# Reading a minibinder interface on an SCP2 sterol-binding domain, one variant at a time

The most distinctive residue of this site is an arginine: a long, positively charged side chain on a target helix, with nonpolar and uncharged polar neighbors around it. A binder has to satisfy that charge and also cover the greasier surface beside it.

The target is an SCP2 sterol-binding domain-containing protein from Actinomycetota, and the sequence may be one domain of it. The binder is a 93-residue helical minibinder. The structures and effects discussed here are all computed, not measured; they are plausible but untested.

Target sequence: MADYLSSEWIDALRAAARADEELARAAAEVELVLQQHVTDTPEGTVSYYVTFDRGEVFVQAGEVAEPDVAFVQDYATATAVARGELNALEALQKGKISIHGDARALTRNQQVLAALDHSFSQVRTETTYR

Starting design: MSFLEEIDRKIDEFAERGARRPVIKLVILRFIVEELEDPDSEEEREEIYNYARMIYEKVQEILEKYEKAGDEEMAKEIRKALELIERIKREFR

Modelled complex:
């Protein structure tokens, strides 16, 4: 069990992504950097990013200088979405999750993003939320 | 041309103009339309349809800002996007 947004949780995401052969296939021709920022957590702002490098997928804590896309949401929104209590599309259209950068990258890379979400969904079942 | 192809074309046109807010709303709309084409249930379909209605309202707000700024060229393109969203709303009602 890992606390949501802890270093152990990020390690679990990294391990899940590394083990996922379908994600690697979906990522085969993808170059993309996705930044996540979760504000107002008990530890302040927690950030992590996912890098797709032509079949390799990396998950790292912190901030990258020039992400292709950044997502920003507060802790309440992030936990509600992660727990299935708030639909991600609802959060997006209401502006509870804001998108920054090259938003076209999201529509151009839909298959790998769906594969990533599936890979991360297994971690969510073993995550503790505060 | 499918709705998804029409949305993608509008996204590209606004992106080339550097109009980031319309691009973001249309990207969200694209995900909404994909879900509308293959919903998990009718209850979920109705819920997602309401998100499309709310996107329409947010794009209207963007139009109003360009109209107040006197940017008629951008206002014209946003009105075309609103017409597309209206057609989508009618299709999936």
């Amino acid at each position: 069990m890992a606390d949501y947004l802890s270093s152990e949780w990020i390690d679990a995401l990294r391990a899940a992504a590394r083990a996922d052969e379908e994600l690697a296939r979906a990522a085969a021709e993808v170059e993309l950097v996705l930044q996540q920022h979760v504000t107002d957590t008990p530890e302040g702002t927690v950030s992590y990013y996912v890098t797709f490098d032509r079949g390799e997928v990396f998950v790292q804590a912190g901030e990258v200088a020039e992400p292709d896309v950044a997502f920003v949401q507060d802790y309440a929104t992030a936990t509600a979405v992660a727990r299935g209590e708030l639909n991600a599309l609802e959060a997006l259209q209401k502006g509870k999750i804001s998108i920054h950068g090259d938003a076209r990258a999201l529509t151009r890379n839909q298959q790998v993003l769906a594969a990533l979400d599936h890979s991360f969904s297994q971690v969510r079942t073993e995550t503790t939320y505060r | 041309m499918s709705f998804l192809e029409e949305i993608d074309r509008k996204i590209d046109e606004f992106a080339e103009r550097g109009a980031r807010r319309p691009v973001i709303k249309l990207v969200i709309l694209r995900f909404i339309v994909e879900e509308l084409e293959d919903p998990d249930s009718e209850e979920e379909r109705e819920e997602i349809y309401n998100y499309a209605r709310m996107i329409y309202e947010k794009v209207q707000e963007i139009l109003e800002k360009y109209e107040k700024a006197g940017d008629e060229e951008m206002a014209k393109e946003i009105r075309k996007a609103l017409e597309l969203i209206e057609r989508i709303k009618r299709e999936f009602r």

The arginine is the target's Arg104. In the starting model, the binder's helix 1 meets it with Ile11, Asp12 and Ala15: the two nonpolar residues pack against it, and Asp12 forms a salt bridge with it and with the target's Arg108. Helix 2 crosses the middle of the site. There, Val27 packs on the target's Ala103, Leu106 and Thr107, while Phe31 reaches Leu106 and Gln110. Helix 3 covers the far edge, around the target's Leu89, Glu90 and Gln93.

Each variant below is compared with the reference, meaning the best design so far. The starting design is the first reference.

## 1. Leucine in place of Ile28, tyrosine in place of Arg30

Together, these two helix 2 mutations are expected to enhance affinity, and the variant becomes the reference. Ile28 packs on the target's Leu92, Gln93 and Ile99; Leu28 keeps only Leu92. Arg30 packs on Thr107 and hydrogen-bonds to Gln110, whereas Tyr30 packs on both. The binder's Ile24 also loses its packing on Ile99. The broad aromatic ring of Tyr30 may suit this mixed surface, but the two mutations are not separated.

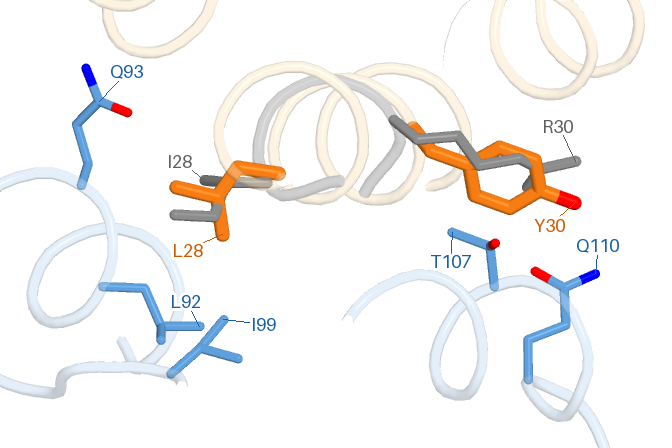
Leucine in place of Ile28 and tyrosine in place of Arg30, with the old side chains in gray, the new ones in orange, and the target's Leu92, Gln93, Ile99, Thr107 and Gln110 in blue. Throughout, dashed lines are the polar contacts of just the one model drawn; the text goes by what most predictions agree on, which may be fewer bonds.

## 2. Threonine in place of Arg20, phenylalanine in place of Val27

This pair, also on helix 2, is strongly disfavored by the calculation, so the reference stays. In the reference, the side chain of Arg20 hydrogen-bonds to the backbone of the target's Ile99, and Val27 packs on Ala103, Leu106 and Thr107. With both mutations, the model no longer places the binder reliably. Phenylalanine is much larger than valine and may not fit here, while threonine is shorter than arginine and may not reach Ile99. Either change could be responsible.

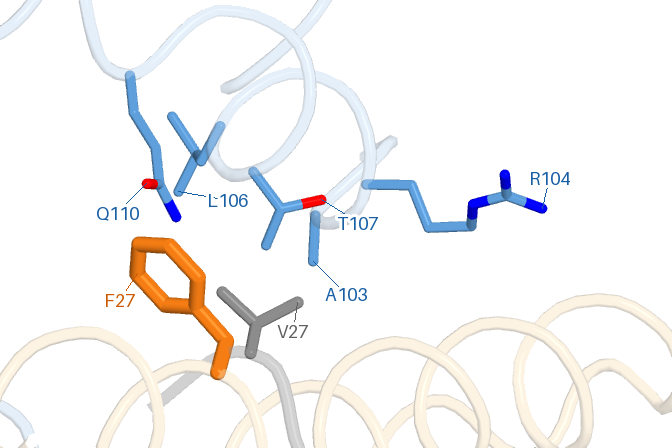
Phenylalanine in place of Val27, near the target's Ala103, Arg104, Leu106, Thr107 and Gln110.

## 3. Lysine in place of Glu34

A single mutation near the end of helix 2 reverses a charge. It is predicted to be helpful and is carried into the reference. Glu34 hydrogen-bonds to the target's Gln110, and so does Lys34. Because glutamine is neutral and can pair with either side chain, this contact does not explain the preference for lysine.

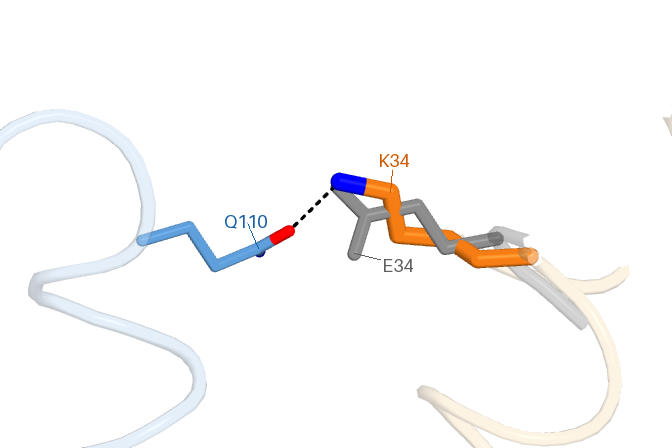
Lysine in place of Glu34, beside the target's Gln110.

## 4. Lysine in place of Glu72

This is another change from negative to positive, this time on helix 4. It is predicted to be harmless, with no clear gain or loss, and the reference is unchanged. Neither Glu72 nor Lys72 makes a steady contact with the target. That distance from the interface probably accounts for the small effect.

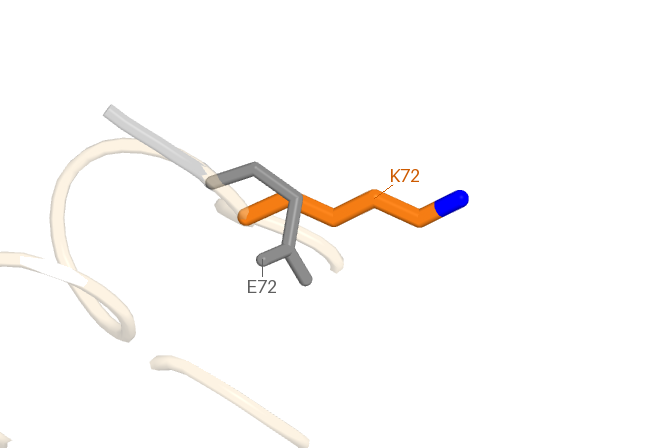
Lysine in place of Glu72, with no target residue close enough to be drawn.

## 5. Aspartate in place of Leu28, arginine in place of Lys34

The pair is expected to reduce affinity severely, and the reference stays as it was. Leu28 packs on the target's Leu92; Asp28 gives that up for a hydrogen bond to Gln93. At position 34, arginine keeps the hydrogen bond to Gln110 that lysine makes. Elsewhere, the binder's Asp8 gains a salt bridge with Arg108 and Ile24 regains Ile99, but Tyr51 loses Leu89. Placing a charge where a nonpolar side chain met Leu92 is the likelier problem, though arginine is not tested alone.

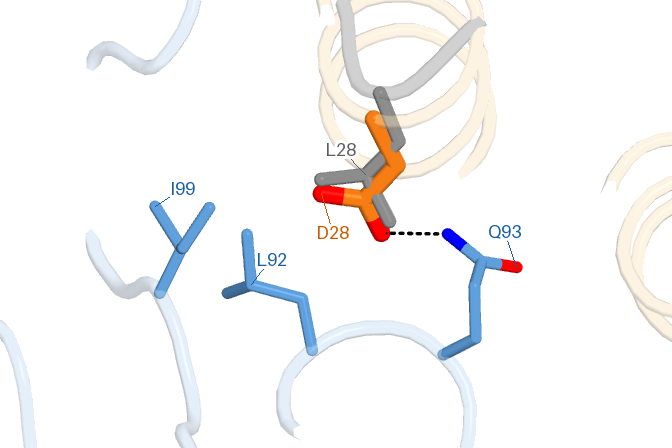
Aspartate in place of Leu28, near the target's Leu92, Gln93 and Ile99.

## 6. Aspartate in place of Glu42, asparagine in place of Ile55

Both mutations are on helix 3, and as a pair they are favored by the calculation. The variant becomes the reference. Residue 42 makes no steady contact with the target before or after. Ile55 packs on the target's Gln93, while Asn55 only grazes it, so the contacts themselves do not explain the gain. A polar asparagine may simply be more at ease beside a polar glutamine. The shorter acid at 42 may also contribute.

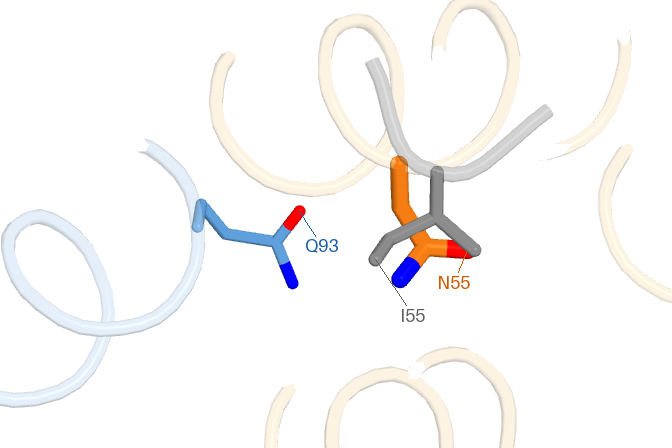
Asparagine in place of Ile55, beside the target's Gln93.

## 7. Alanine in place of Ile11

This mutation trims a helix 1 side chain, and it is predicted to be very harmful. The reference keeps Ile11, which packs on the target's Arg104. With alanine, the model loses its grip on how the binder docks. Since this is a single mutation, the loss can be assigned to position 11. The likely reason is size: alanine offers much less nonpolar surface to lie against the arginine.

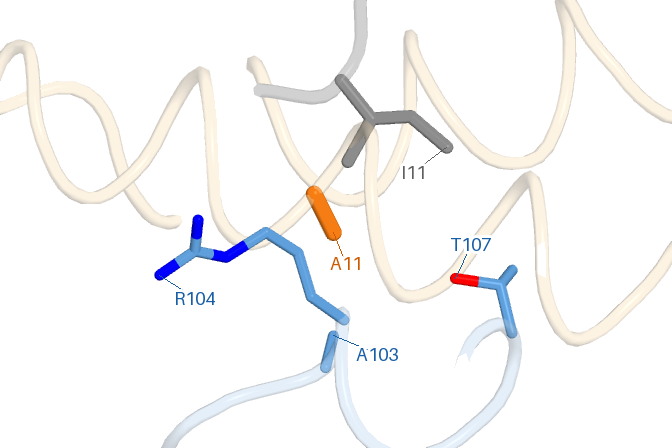
Alanine in place of Ile11, laid onto the earlier design's pose near the target's Ala103, Arg104 and Thr107.

## 8. Valine in place of Ala15, alanine in place of Val27

One side chain grows on helix 1 and another shrinks on helix 2. The combination is strongly disfavored by the calculation and is not carried forward. In the reference, Ala15 packs on the target's Arg104, and Val27 packs on Ala103, Leu106 and Thr107. Neither new residue is placed reliably. Valine may be too bulky at 15, and alanine may leave a gap at 27; the pair cannot say which matters more.

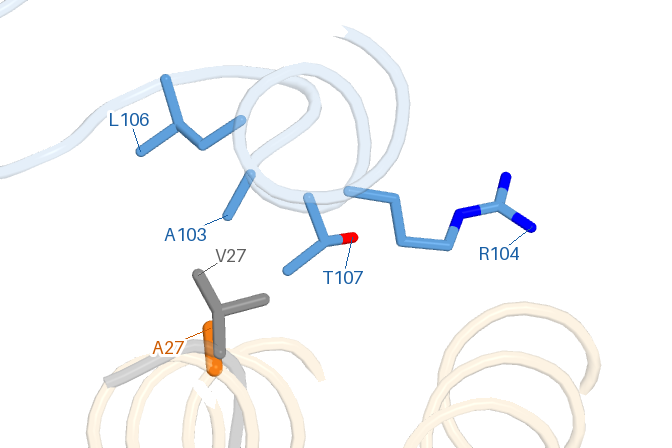
Alanine in place of Val27, laid onto the earlier design's pose near the target's Ala103, Arg104, Leu106 and Thr107.

## 9. Histidine in place of Ala15, glycine in place of Tyr30

Again two helices change at once, and a large loss of affinity is expected. The reference is kept. Its Ala15 packs on Arg104, while its Tyr30 packs on Thr107 and Gln110 and also hydrogen-bonds to Gln110. The variant has no dependable docked position. Glycine has no side chain with which to replace the tyrosine's contacts, which is one probable cause; the larger histidine near Arg104 may be another.

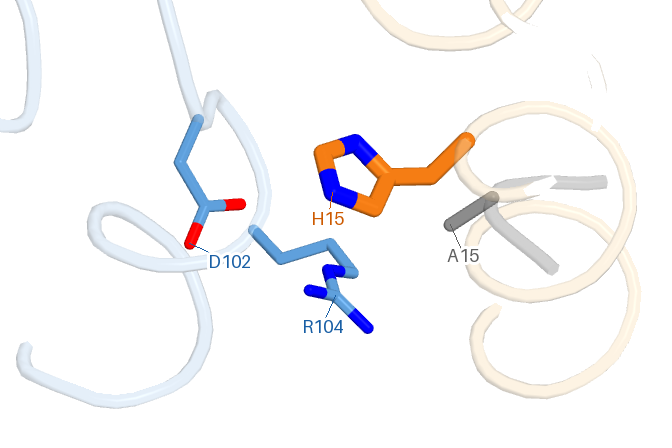
Histidine in place of Ala15, near the target's Asp102 and Arg104.

## 10. Isoleucine in place of Lys34

Here a charged side chain on helix 2 becomes a nonpolar one. The mutation is predicted to be very harmful, and Lys34 remains in the reference. Lys34 hydrogen-bonds to the target's Gln110. The isoleucine side chain cannot, and the docked arrangement becomes uncertain. The glutamate, lysine and arginine modelled here earlier all keep that bond, so a polar side chain seems to suit this position.

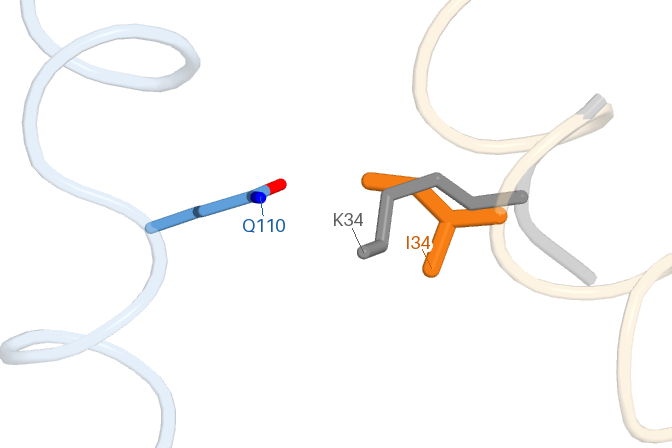
Isoleucine in place of Lys34, beside the target's Gln110.

## 11. Threonine in place of Tyr30, leucine in place of Phe31

Two neighboring aromatic residues on helix 2 are replaced together. This is expected to reduce affinity sharply, so the reference does not change. Tyr30 packs on and hydrogen-bonds to the target's Gln110 and also packs on Thr107; Phe31 packs on Leu106, Thr107 and Gln110. After the change, neither position has a trustworthy contact. The loss of aromatic surface is a reasonable explanation, but the two contributions cannot be divided.

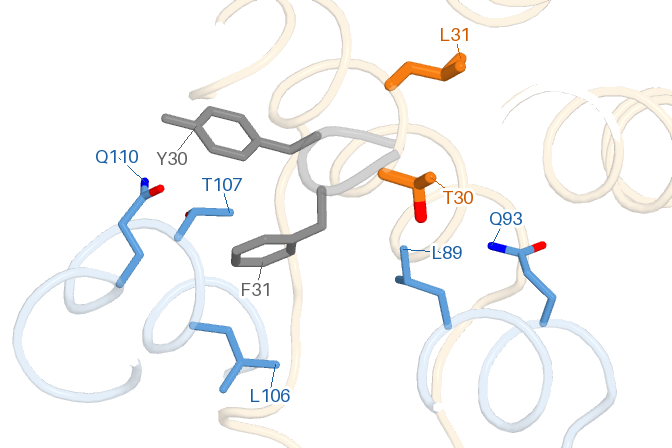
Threonine in place of Tyr30 and leucine in place of Phe31, laid onto the earlier design's pose near the target's Leu89, Gln93, Leu106, Thr107 and Gln110.

## 12. Leucine in place of Tyr51

This single mutation on helix 3 swaps an aromatic side chain for a smaller nonpolar one. It is predicted to be helpful, and Leu51 enters the reference. Tyr51 packs on the target's Asn87, Leu89 and Glu90. Leu51 gives up Asn87 but keeps the other two, and its backbone gains a hydrogen bond to Gln93. A compact nonpolar side chain probably matches Leu89 well.

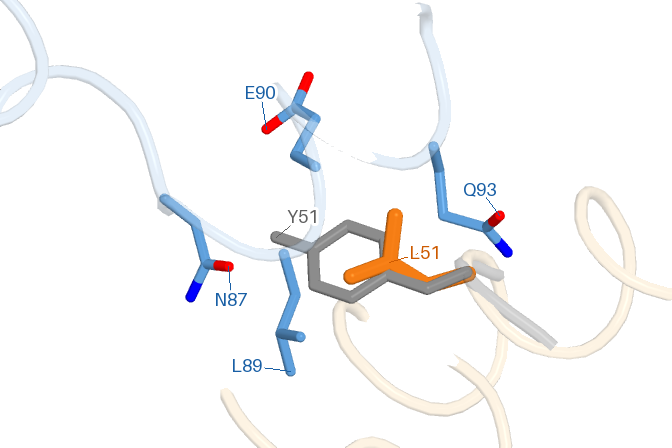
Leucine in place of Tyr51, near the target's Asn87, Leu89, Glu90 and Gln93.

## 13. Valine in place of Asp8

A negative charge on helix 1 is removed. The calculation finds the mutation harmless, roughly level with the reference, which keeps Asp8 for now. Asp8 only brushes the target's Thr107, and Val8 has no steady contact. Other contacts shift: Ile24 gains Ile99 and Lys25 gains a hydrogen bond to Gln93, while Tyr30 and Lys34 lose their hydrogen bonds to Gln110 and Lys34 stops packing there. These gains and losses may offset one another.

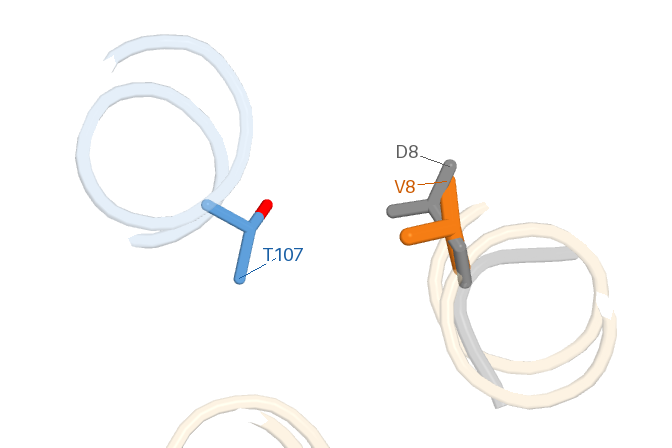
Valine in place of Asp8, near the target's Thr107.

## 14. Arginine in place of Lys25, methionine in place of Val27, aspartate in place of Asn55

Three mutations, two on helix 2 and one on helix 3, are together expected to reduce affinity, and the reference stands. Arg25 hydrogen-bonds to the target's Gln93, which Lys25 barely meets. Met27 gains Ile99 but loses Ala103, keeping Leu106 and Thr107. Asp55 still packs on Gln93 but loses the hydrogen bond made by Asn55. Elsewhere, Asp8 gains a hydrogen bond to Thr107 and Leu51 packs on Gln93, while Tyr30 loses its hydrogen bond to Gln110. The poorer contacts at 27 and 55 may outweigh the gains, but no single mutation can be blamed.

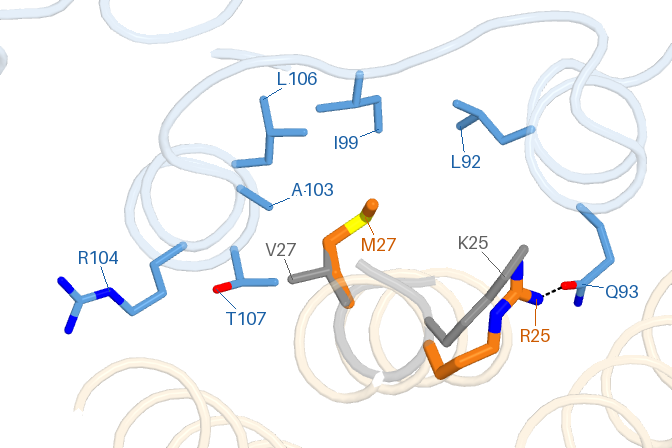
Methionine in place of Val27 and arginine in place of Lys25, near the target's Leu92, Gln93, Ile99, Ala103, Arg104, Leu106 and Thr107.

## 15. Methionine in place of Ile32

One nonpolar residue replaces another on helix 2. The mutation is predicted to be neutral, and the reference keeps Ile32. Ile32 lies at the fringe of the target's Leu89 and Gln93, while Met32 packs on Gln93. In exchange, Asn55 no longer packs on Gln93, and the binder's Glu47 comes close to the target's Glu90, which has the same charge. The similar character of the two side chains fits the small effect.

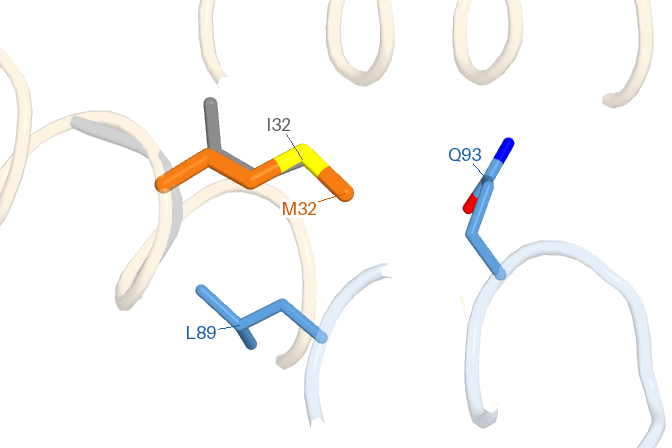
Methionine in place of Ile32, near the target's Leu89 and Gln93.

## 16. Proline in place of Val27, tyrosine in place of Ile32

Both mutations fall on helix 2, and the pair is strongly disfavored by the calculation. The reference is retained. Val27 packs on the target's Ala103, Leu106 and Thr107, and Ile32 lightly touches Leu89 and Gln93. The model cannot settle on a position for the variant. Proline tends to disrupt the middle of a helix, so it is the likelier cause, although the bulkier tyrosine may add to the harm.

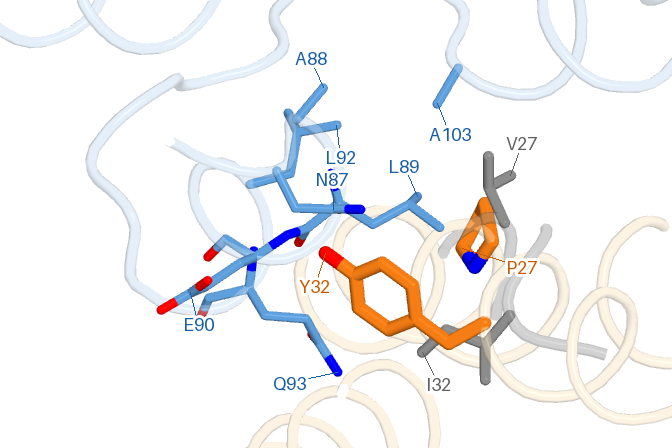
Proline in place of Val27 and tyrosine in place of Ile32, laid onto the earlier design's pose near the target's Asn87, Ala88, Leu89, Glu90, Leu92, Gln93 and Ala103.

## 17. Valine in place of Asp8, glutamine in place of Glu35, glycine in place of Ile48

This set spans helices 1, 2 and 3. It is expected to enhance affinity, and all three mutations are carried into the reference. Val8 has no steady contact. Gln35 only skims the target's Asn87 and Leu89, where Glu35 packs on Leu89, and Gly48 loses a faint touch on Asn87. Meanwhile, Glu47 gains packing and a hydrogen bond to Asn87, and Ile24 packs on Ile99. Tyr30 and Lys34 lose their hydrogen bonds to Gln110, and Lys34 its packing there. The new Glu47 contacts may help. Valine at 8 is neutral when tested alone, but glutamine and glycine are not separated.

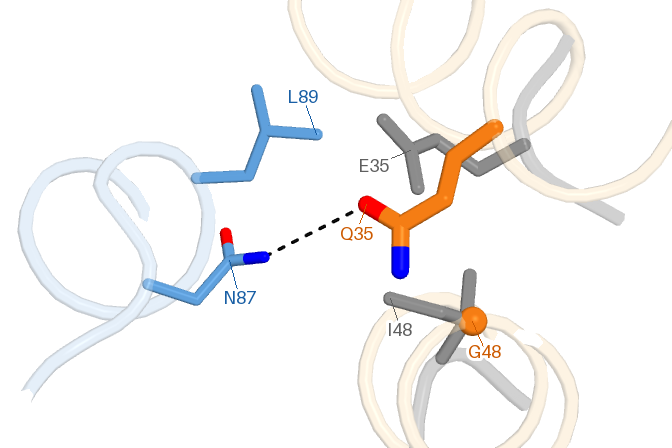
Glutamine in place of Glu35 and glycine in place of Ile48, near the target's Asn87 and Leu89.

## The final design

The last reference is the best design overall, and its predicted affinity is far better than that of the starting design. It carries Val8, Leu28, Tyr30, Lys34, Gln35, Asp42, Gly48, Leu51 and Asn55.

Final design: MSFLEEIVRKIDEFAERGARRPVIKLVLLYFIVKQLEDPDSDEEREEGYNLARMNYEKVQEILEKYEKAGDEEMAKEIRKALELIERIKREFR

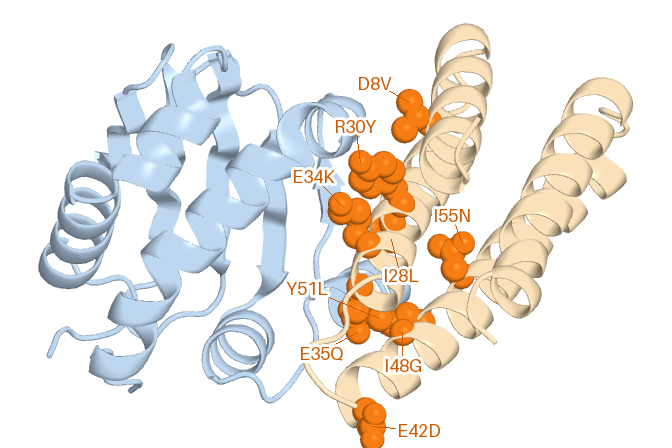
The whole final complex, with the target in pale blue, the binder in pale orange, and the side chains that differ from the start shown as orange spheres.

## What this target wants from a binder

Around the target's Arg104, the predictions favor a nonpolar side chain of real size at position 11, where alanine alone is very harmful. They also favor a small residue at 15: valine and histidine both appear in failing variants, though always with a second mutation. Asp12 supplies the opposite charge and keeps its salt bridge to Arg104 in the final model, but it is never varied.

The center of the interface is Val27, against Ala103, Leu106 and Thr107. Phenylalanine, alanine, methionine and proline all appear there in losing combinations, so keeping valine is the cautious choice. Beside it, the predictions favor aromatic residues at 30 and 31, next to Thr107 and Gln110, and a nonpolar residue at 28 facing Leu92. At 34 they favor lysine and argue clearly against isoleucine. The hydrogen bond to Gln110 is not the whole story, because the final model lacks it.

On helix 3, leucine at 51 suits Leu89, and asparagine at 55 appears to suit Gln93 better than isoleucine does, although that change came with another. Glu47 reaches Asn87 but sits near the like-charged Glu90, a compromise worth exploring.

What to avoid, then, is shrinking Ile11, changing the size or shape of residue 27, stripping the aromatic surface at 30 and 31, and putting a charge at 28. Positions with little target contact, such as 72, 8 and 32, tolerate at least some changes, but tolerance of one residue does not promise tolerance of another.